The target, iron donor protein CyaY from Pajaroellobacter abortibovis (or one domain of it): MGRDMESIIYDRRVEDVFRRLDKGLEKVDCSLVDYNREEDVVKMTFRNGKQCVLNTRRAASQIWLAARAKGWHFSYDEASGQWIDGKHGRMELFSTIASIVQEESGLVLQWGE

The starting antibody Fv, with heavy and light chains each numbered sequentially: VH: QVQLVQSGAEVRKPGASVKVSCKASGDTFSESLFSWVRQAPGQGLEWMGGIILINGRINYAQAFQGRVTITANESTSTAYMELSSLRSEDTAIYYCARHNVLNLGRDYWGAGTLVTVSS VL: DIQMTQSPSTLSASIGDRVTITCRASEGVSKGLAWYQQKPGKAPKLLIYKASSLKSGAPSRFSGSGSGTDFTLTISSLQPDDFATYYCQQYQYAPRTFGGGTKLEIK

Structure prediction before any mutation:
């Protein structure tokens, strides 16, 4: 038997997130946002030296984001099809990253088109 | 300051299994990605698999899927690799490596463990 | 698994030469590319990460370039200590994959 269905679905959803992050960030001027990935860990470094780190937490079916002494724990919301962190008023993963990038670098991200 | 100490050389017969250990010292274990890499005599480096300790995610190279098992024990700061159904072609030096490339290019390797498979 | 094609497999060069080694990925790996140096009987040693970032303590004559699928390692003026085997590794995606290696020999 293969892995259970929940684990397979989680892995597929995570792959979609990383593909979208790579597409949105890999071509940005690295002097504004230095986007780096090592497998399923992402680190963005900004000109002011601050960092934003994203990784997966498979046991909890979550994606974790850390920046500026804050942490977000995003879970996939079936109804909306989005990754949501309920601890911070239902913040959505990609809009949260865009907000951090804008605050730290001034860059306005566009997520796909 | 980080040291990776690997278990000693092993000799096995074809069809057996071998388990190699890699104990980390001198730094935190929890932010590391551990890899197992082998090198047969006169050959190149071959990535076998790895474990990301933050989330416990394990990945294997396709060539080893189904034969290799990677585990870690955080309380002892030790990573393990077990290779089953050994063949003579599995004779190699087996390295463990601890990667944190995103943090100033941190990258540490053990001295290697020779595994010999012969009848 | 992403295939890494490294060339040449063997390179003969003289002290003082400029040396270039290439690595090509079967799929784009952005800047998730490392270069390792390995001497006989020793574990590999990281020289370059993020395609072009020189590891602290590595000699400045080593440089890396490239992004996506095509990468190069350059040694600007070859020294006796540089005769070794060099490997590229992509680490953008699991499973990680090494190139086949380039053995750099004294002419």
């Amino acid at each position: 038997m293969g892995r259970d269905m929940e684990s397979i679905i989680y892995d597929r959803r995570v792959e979609d997130v990383f593909r979208r992050l790579d597409k949105g960030l890999e071509k940005v001027d690295c002097s504004l946002v230095d986007y780096n990935r090592e497998e399923d860990v992402v680190k963005m470094t900004f000109r002011n030296g601050k960092q934003c780190v994203l990784n997966t937490r498979r046991a909890a079916s979550q994606i974790w984001l850390a920046a500026r002494a804050k942490g977000w724990h995003f879970s996939y919301d079936e109804a909306s099809g989005q990754w949501i962190d309920g601890k911070h008023g239902r913040m959505e993963l990609f809009s949260t990253i865009a907000s951090i990038v804008q605050e730290e670098s001034g860059l306005v991200l566009q997520w796909g088109e | 300051q980080v040291q990776l100490v690997q278990s000693g050389a092993e000799v096995r017969k074809p069809g057996a299994s071998v388990k190699v250990s890699c104990k980390a010292s001198g730094d935190t274990f929890s932010e590391s990605l551990f890899s197992w890499v082998r090198q047969a005599p006169g050959q190149g480096l071959e990535w076998m698999g790895g474990i990301i300790l933050i989330n416990g995610r394990i990945n294997y190279a396709q060539a080893f899927q189904g034969r290799v098992t990677i585990t870690a024990n955080e309380s002892t700061s030790t990573a393990y690799m077990e290779l089953s159904s050994l063949r003579s072609e599995d004779t190699a030096i087996y390295y463990c490596a601890r990667h944190n490339v995103l943090n100033l290019g941190r990258d540490y390797w053990g001295a290697g463990t020779l595994v010999t498979v012969s009848s | 698994d992403i295939q890494m094609t490294q060339s040449p497999s063997t390179l003969s060069a003289s002290i003082g030469d400029r040396v270039t080694i290439t690595c090509r990925a079967s799929e784009g790996v952005s800047k998730g590319l490392a270069w390792y140096q390995q001497k006989p009987g020793k574990a590999p040693k990281l020289l370059i990460y993020k395609a072009s970032s020189l590891k602290s303590g590595a000699p400045s004559r080593f440089s890396g370039s490239g992004s996506g699928t095509d990468f190069t390692l350059t040694i600007s003026s070859l020294q006796p200590d540089d005769f070794a085997t060099y490997y590229c590794q992509q680490y953008q995606y699991a499973p990680r994959t090494f190139g086949g290696g380039t053995k750099l020999e004294i002419k």

The site centers on target residues Asp34 to Lys43, where two strands are joined by an acidic turn. Target Glu38 and Glu39 form salt bridges with light Arg96, and heavy CDR-H3 lies alongside. Heavy CDR-H2 reaches target Asn55 to Arg58. Residues labeled heavy or light belong to the antibody, and their contact partners belong to the target.

All structures and binding effects here are inferred by computation, not observed in experiments. Each mutant is compared with the parent sequence, the best design up to that point.

What does light K50R do to a CDR-L2 lysine that forms a salt bridge with Asp34 and rests against Asn36? The mutant ranks far worse and is dropped. It cannot be placed reliably on the target, so its contacts are unknown. Arginine keeps the charge, but its broad guanidinium group may fit poorly here.

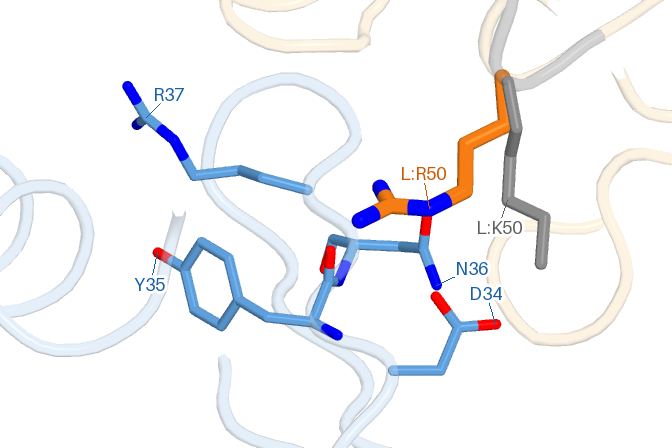
Light K50R is overlaid on the parent's pose, with the old side chain gray, the new one orange, and target Asp34, Tyr35, Asn36 and Arg37 blue. Dashes in these pictures mark polar contacts in a single prediction; the discussion ignores those that don't recur across predictions.

Heavy Val101 in CDR-H3 leans on Glu38 and hydrogen-bonds to it through its backbone; what happens with V101L? Computed binding goes down sharply, and valine stays. No dependable complex emerges. The loop may need a compact, beta-branched residue so close to the target.

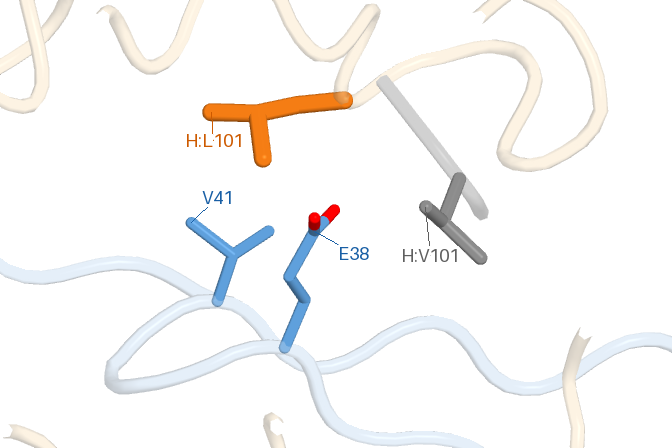
Heavy V101L is overlaid on the parent's pose beside target Glu38 and Val41.

How does heavy H99Y fare, replacing a CDR-H3 histidine that only grazes Glu38? It is predicted to bind much more weakly and is discarded. The binding geometry becomes uncertain, perhaps because the larger ring crowds the space around Glu38.

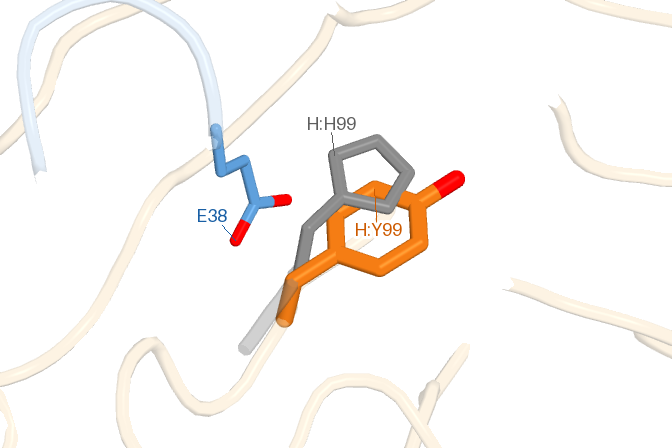
Heavy H99Y is overlaid on the parent's pose near target Glu38.

Heavy Arg57 in CDR-H2 pairs with Asp11 but also lies against the like-charged Arg58, so what does R57S do? It ranks far worse and is set aside, with no trustworthy model of the complex. Serine removes both a possible repulsion and a salt bridge, and the salt bridge likely matters more.

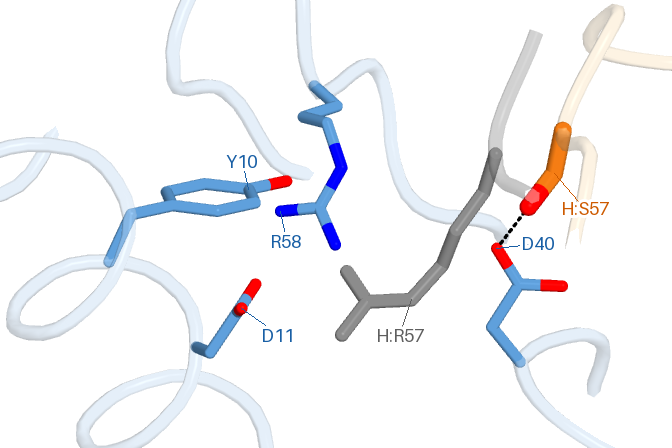
Heavy R57S is shown with target Tyr10, Asp11, Asp40 and Arg58.

What about heavy N55S+H99Y, which changes both the CDR-H2 asparagine hydrogen-bonded to Asp40 and Thr56 and the histidine beside Glu38? This mutant is predicted to bind far worse, so the starting design remains the parent sequence. Its placement is again unresolved. Since H99Y alone causes a large drop, the effect of Ser55 cannot be read.

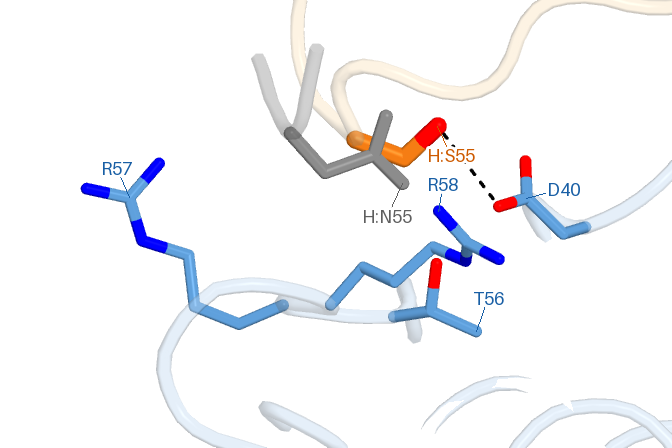
Heavy N55S is shown with target Asp40, Thr56, Arg57 and Arg58.

Heavy Gly56 in CDR-H2 has no lasting target contact, and heavy His99 brushes Glu38; what follows from G56D+H99N? Computed binding goes up, and this becomes the parent sequence. Heavy Asp56 just reaches target Arg57, while heavy Asn99 stays lightly against Glu38. Some packing disappears elsewhere, including that of heavy Leu33 with Glu39. A favorable charge near target Arg57 or a smaller residue near Glu38 could help, but neither substitution is tested alone.

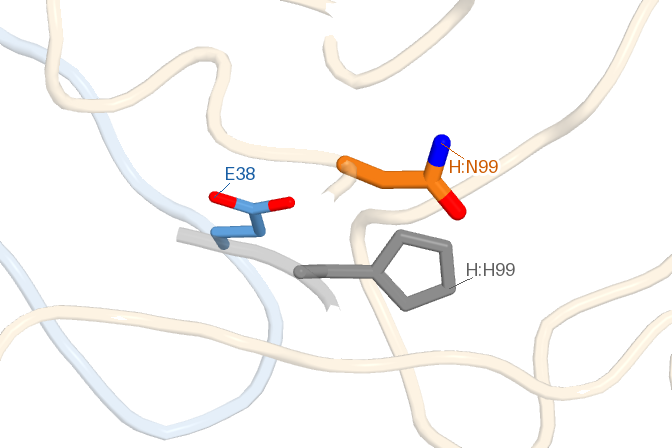
Heavy H99N is shown next to target Glu38.

What is the effect of light Q92N, where the CDR-L3 glutamine hydrogen-bonds to Asp22 and holds Arg37 through packing and a backbone hydrogen bond? The mutant is predicted to bind more tightly and is carried forward. Light Asn92 keeps the Arg37 contacts but gives up Asp22, which now bonds to light Ser30. Light Tyr93 also settles against Glu15. The shorter amide may let the light chain sit better along the target helix bearing Glu15 and Asp22.

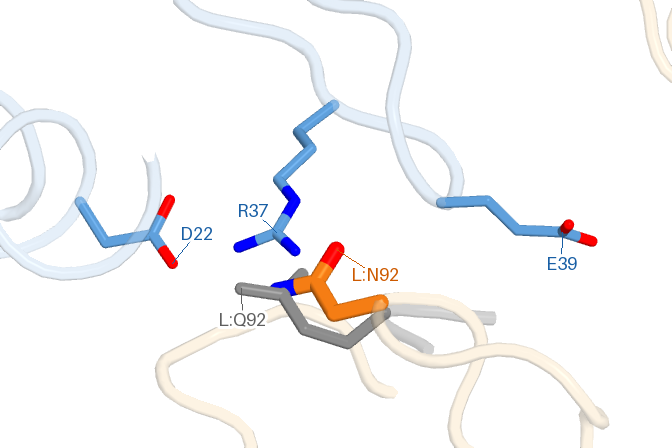
Light Q92N is shown with target Asp22, Arg37 and Glu39.

In CDR-H3, heavy Asn100 skims Glu38 and heavy Asn103 has no regular partner; how does N100D+N103H compare? It ranks worse and is not kept. Heavy Asp100 remains near Glu38, heavy His103 just reaches Lys43, and the new light-chain contacts with Asp22 and Glu15 are lost. An acid beside Glu38 is a plausible cost, though the substitutions cannot be separated.

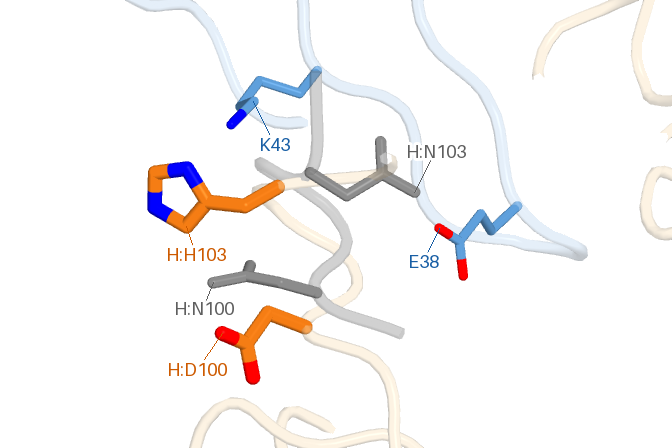
Heavy N100D+N103H is shown with target Glu38 and Lys43.

What does heavy L33S do, now that this CDR-H1 leucine has no consistent target contact? The mutant is predicted to bind better and becomes the parent sequence. Heavy Ser33 hydrogen-bonds to Glu38. Heavy Val101 loses its backbone bond to that glutamate, but heavy Leu102 gains contacts with Lys43 and Val53, and heavy Leu104 with Asn36. A small hydroxyl probably suits the carboxylate better than a hydrocarbon does, and may give CDR-H3 room to settle.

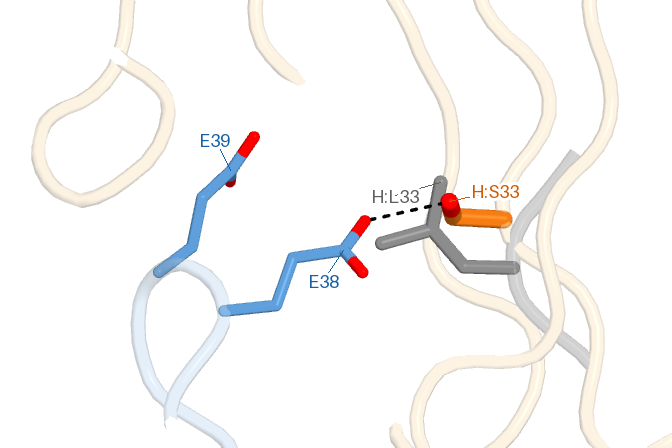
Heavy L33S is shown with target Glu38 and Glu39.

Light Tyr93 in CDR-L3 lies across Glu15 and Arg19 and hydrogen-bonds to the arginine; what happens with Y93E? Computed binding is essentially unchanged, so the parent sequence stays. Light Glu93 only brushes Arg37 and Glu39, while light Ser30 switches its hydrogen bond from Asp22 to Glu26. The tyrosine's contacts seem either to add little or to be offset by such rearrangements.

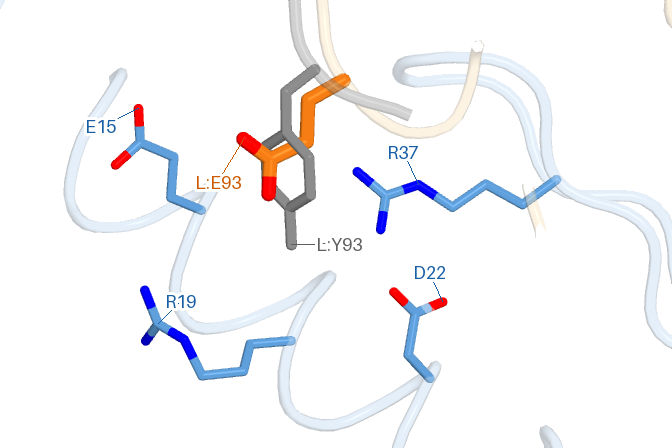
Light Y93E is shown with target Glu15, Arg19, Asp22 and Arg37.

How does light S30N+K31N fare in CDR-L1, where the serine hydrogen-bonds to Asp22 and the lysine touches Glu26 and bonds to it through its backbone? It is predicted to bind more weakly and is dropped. Light Asn30 touches Asp22 without the hydrogen bond, and light Asn31 loses hold of the target. Either loss could matter, as could removing a positive charge near these acids.

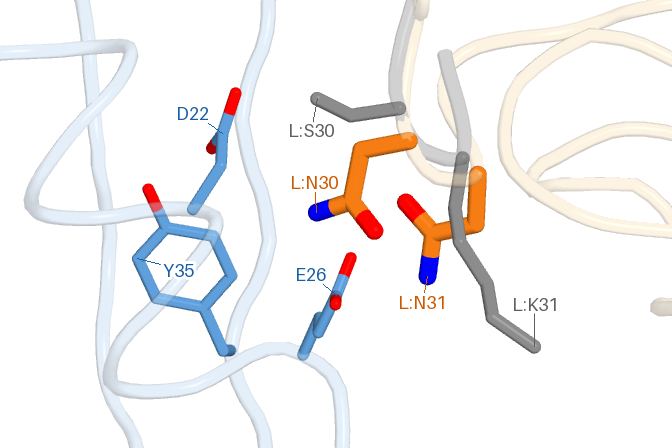
Light S30N+K31N is shown with target Asp22, Glu26 and Tyr35.

What does heavy S33D do to the serine that hydrogen-bonds to Glu38? Computed binding goes down, and serine is retained. Heavy Asp33 puts a negative charge beside the glutamate, and CDR-H3 rearranges its packing. Repulsion in place of a hydrogen bond is the likely cause, suggesting that this position favors a small polar residue without negative charge.

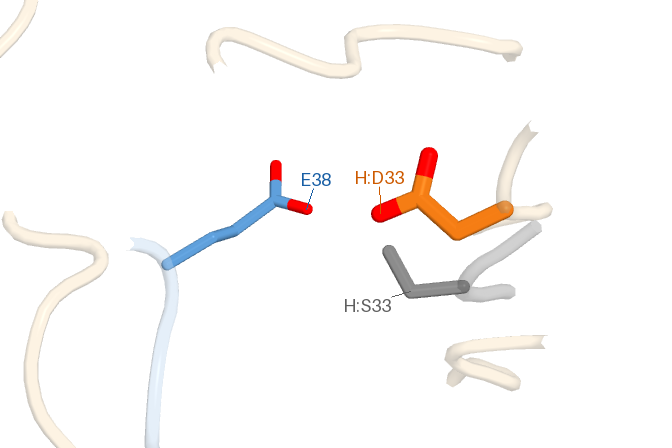
Heavy S33D is shown beside target Glu38.

Light Asn92 rests against Arg37 and bonds to it through its backbone; what comes of N92L? The mutant ranks worse and is set aside. Light Leu92 preserves those contacts and adds a backbone hydrogen bond with Glu39, but light Ser30 loses its bond to Asp22. A bulkier, nonpolar side chain may sit poorly among these charged residues.

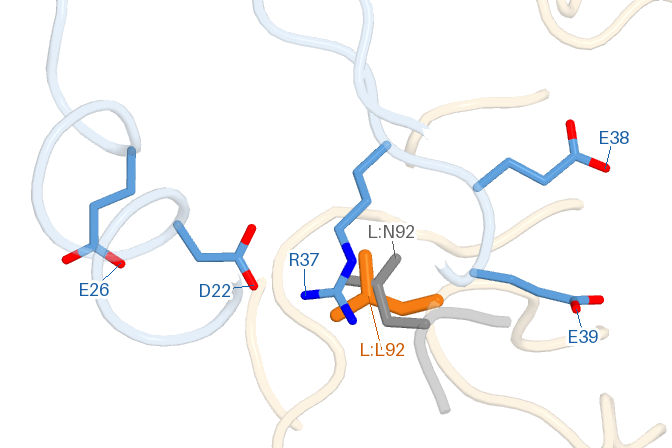
Light N92L is shown with target Asp22, Glu26, Arg37, Glu38 and Glu39.

And light N92Q, which returns the original glutamine to this spot against Arg37? It is predicted to bind worse, so asparagine stays. Light Gln92 reclaims Asp22, and light Ser30 moves to Glu26. Both glutamine and leucine thus disrupt the serine's bond to Asp22. That may not be the whole explanation, since Y93E loses the same bond at no clear cost.

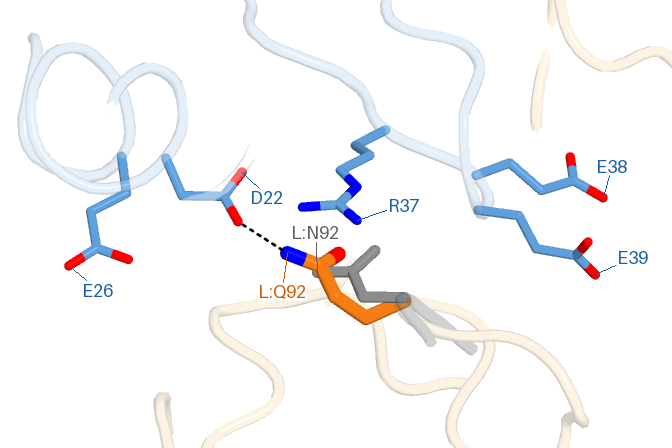
Light N92Q is shown with target Asp22, Glu26, Arg37, Glu38 and Glu39.

What about heavy D107I, at a CDR-H3 position with no persistent target contact? It ranks about level with the parent sequence, which is kept. Heavy Ile107 also stays clear of the target, and contacts gained and lost elsewhere appear to balance.

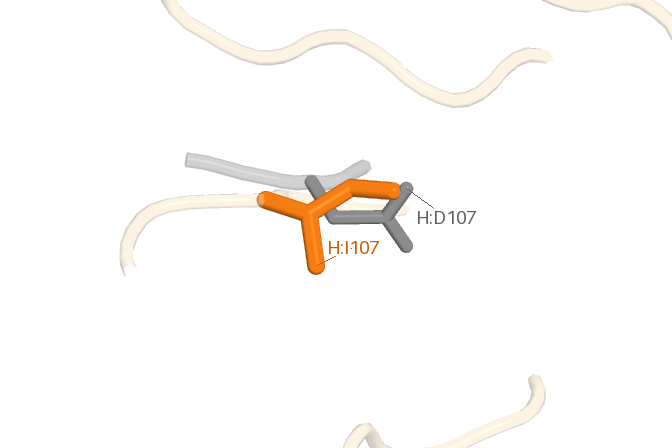
Heavy D107I is shown with no target residue close enough to draw.

Heavy Val101 now nestles against Glu38 and Val41, and light Ser30 bonds to Asp22; what does heavy V101R + light S30Q do? The mutant is predicted to bind more weakly and is discarded. Heavy Arg101 touches Glu38 without a salt bridge and leaves Val41. Light Gln30 hydrogen-bonds to Arg37 instead of Asp22. Heavy Asn99 also loses a hydrogen bond that it makes to Glu38 in the parent. The result agrees with a preference for valine at heavy 101, but either substitution could be responsible.

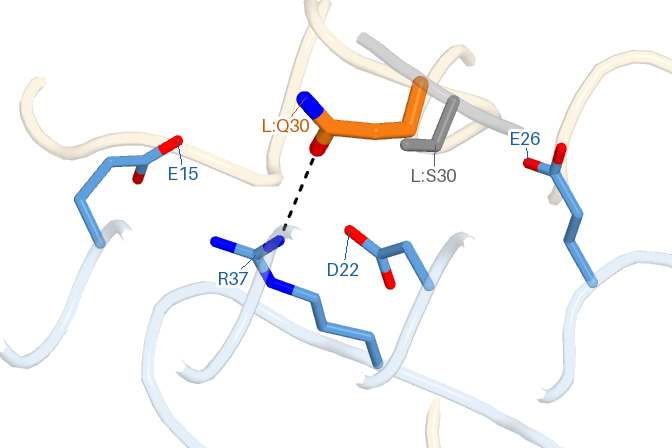
Light S30Q is shown with target Glu15, Asp22, Glu26 and Arg37.

How does light G28L compare, replacing a CDR-L1 glycine in faint contact with Arg19? Computed binding holds about steady, and the substitution is not adopted. Light Leu28 finds no stable partner, probably because it sits at the rim of the interface.

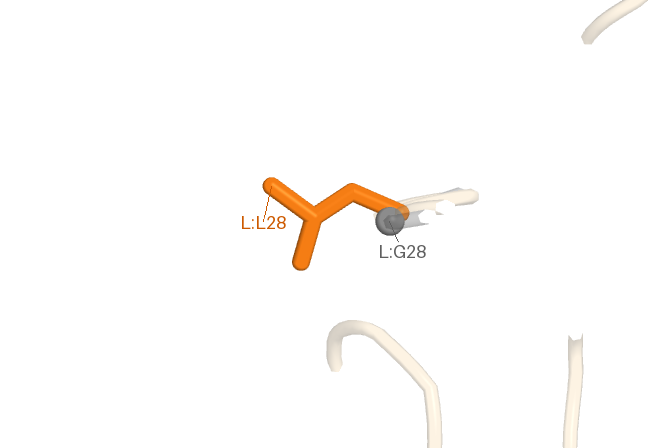
Light G28L is shown with no target residue close enough to draw.

What does light Y93P do to the tyrosine that spans Glu15 and Arg19? It ranks about the same, leaving the parent sequence in place. Light Pro93 keeps only the Glu15 contact. Light Asn92 rearranges its hydrogen bonds toward the backbone of Arg37 and Glu39, which may offset heavy Ser33 losing its bond to Glu38. As with Y93E, the aromatic ring appears dispensable.

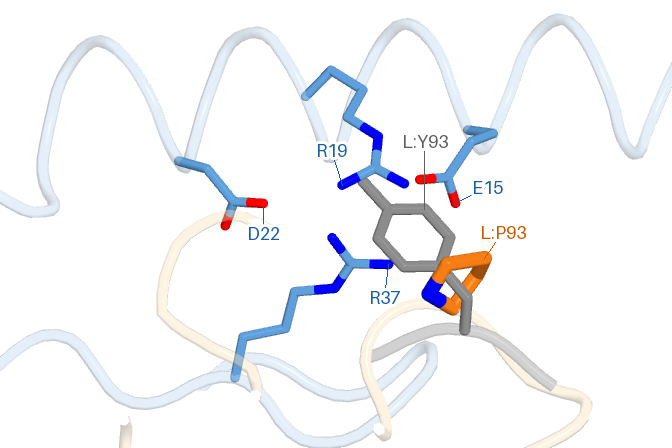
Light Y93P is shown with target Glu15, Arg19, Asp22 and Arg37.

The best design overall carries heavy L33S+G56D+H99N and light Q92N. It is predicted to bind far better than the starting design, and its interface is modeled with confidence.

Its sequence is: VH: QVQLVQSGAEVRKPGASVKVSCKASGDTFSESSFSWVRQAPGQGLEWMGGIILINDRINYAQAFQGRVTITANESTSTAYMELSSLRSEDTAIYYCARNNVLNLGRDYWGAGTLVTVSS VL: DIQMTQSPSTLSASIGDRVTITCRASEGVSKGLAWYQQKPGKAPKLLIYKASSLKSGAPSRFSGSGSGTDFTLTISSLQPDDFATYYCQQYNYAPRTFGGGTKLEIK

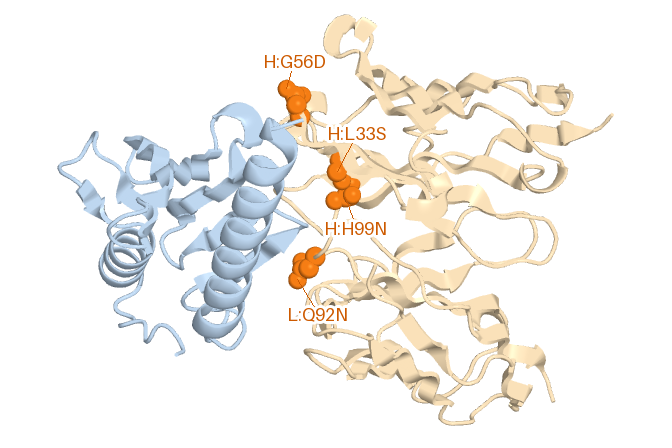
The whole final complex shows the target in pale blue and the antibody in pale orange, with side chains that differ from the start as orange spheres.

The predictions favor an antibody built around the target's acidic turn. Light Arg96 forms salt bridges with Glu38 and Glu39, while small, neutral hydrogen-bond donors, heavy Ser33 and Asn99, also engage Glu38. Compact heavy Val101 covers Glu38 and Val41, and heavy Leu102 and Leu104 extend the packing to Lys43, Val53 and Asn36.

On one flank, the models favor keeping heavy Arg57, which pairs with Asp40 in the final complex, where heavy Asn55 also bonds to Asp40 and Thr56. On the other, they favor lysine at light 50 for Asp34 and a short amide at light 92 against Arg37, with light Ser30 and Lys31 meeting Asp22 and Glu26. Light 28, light 93 and heavy 107 tolerate the substitutions tried, without predicted gain.

The predictions argue against acids beside Glu38, extra bulk at heavy 99, heavy 101 or light 92, and assuming that arginine can stand in for lysine at light 50. Against this target, they favor side chains that match the space available as well as the local charge.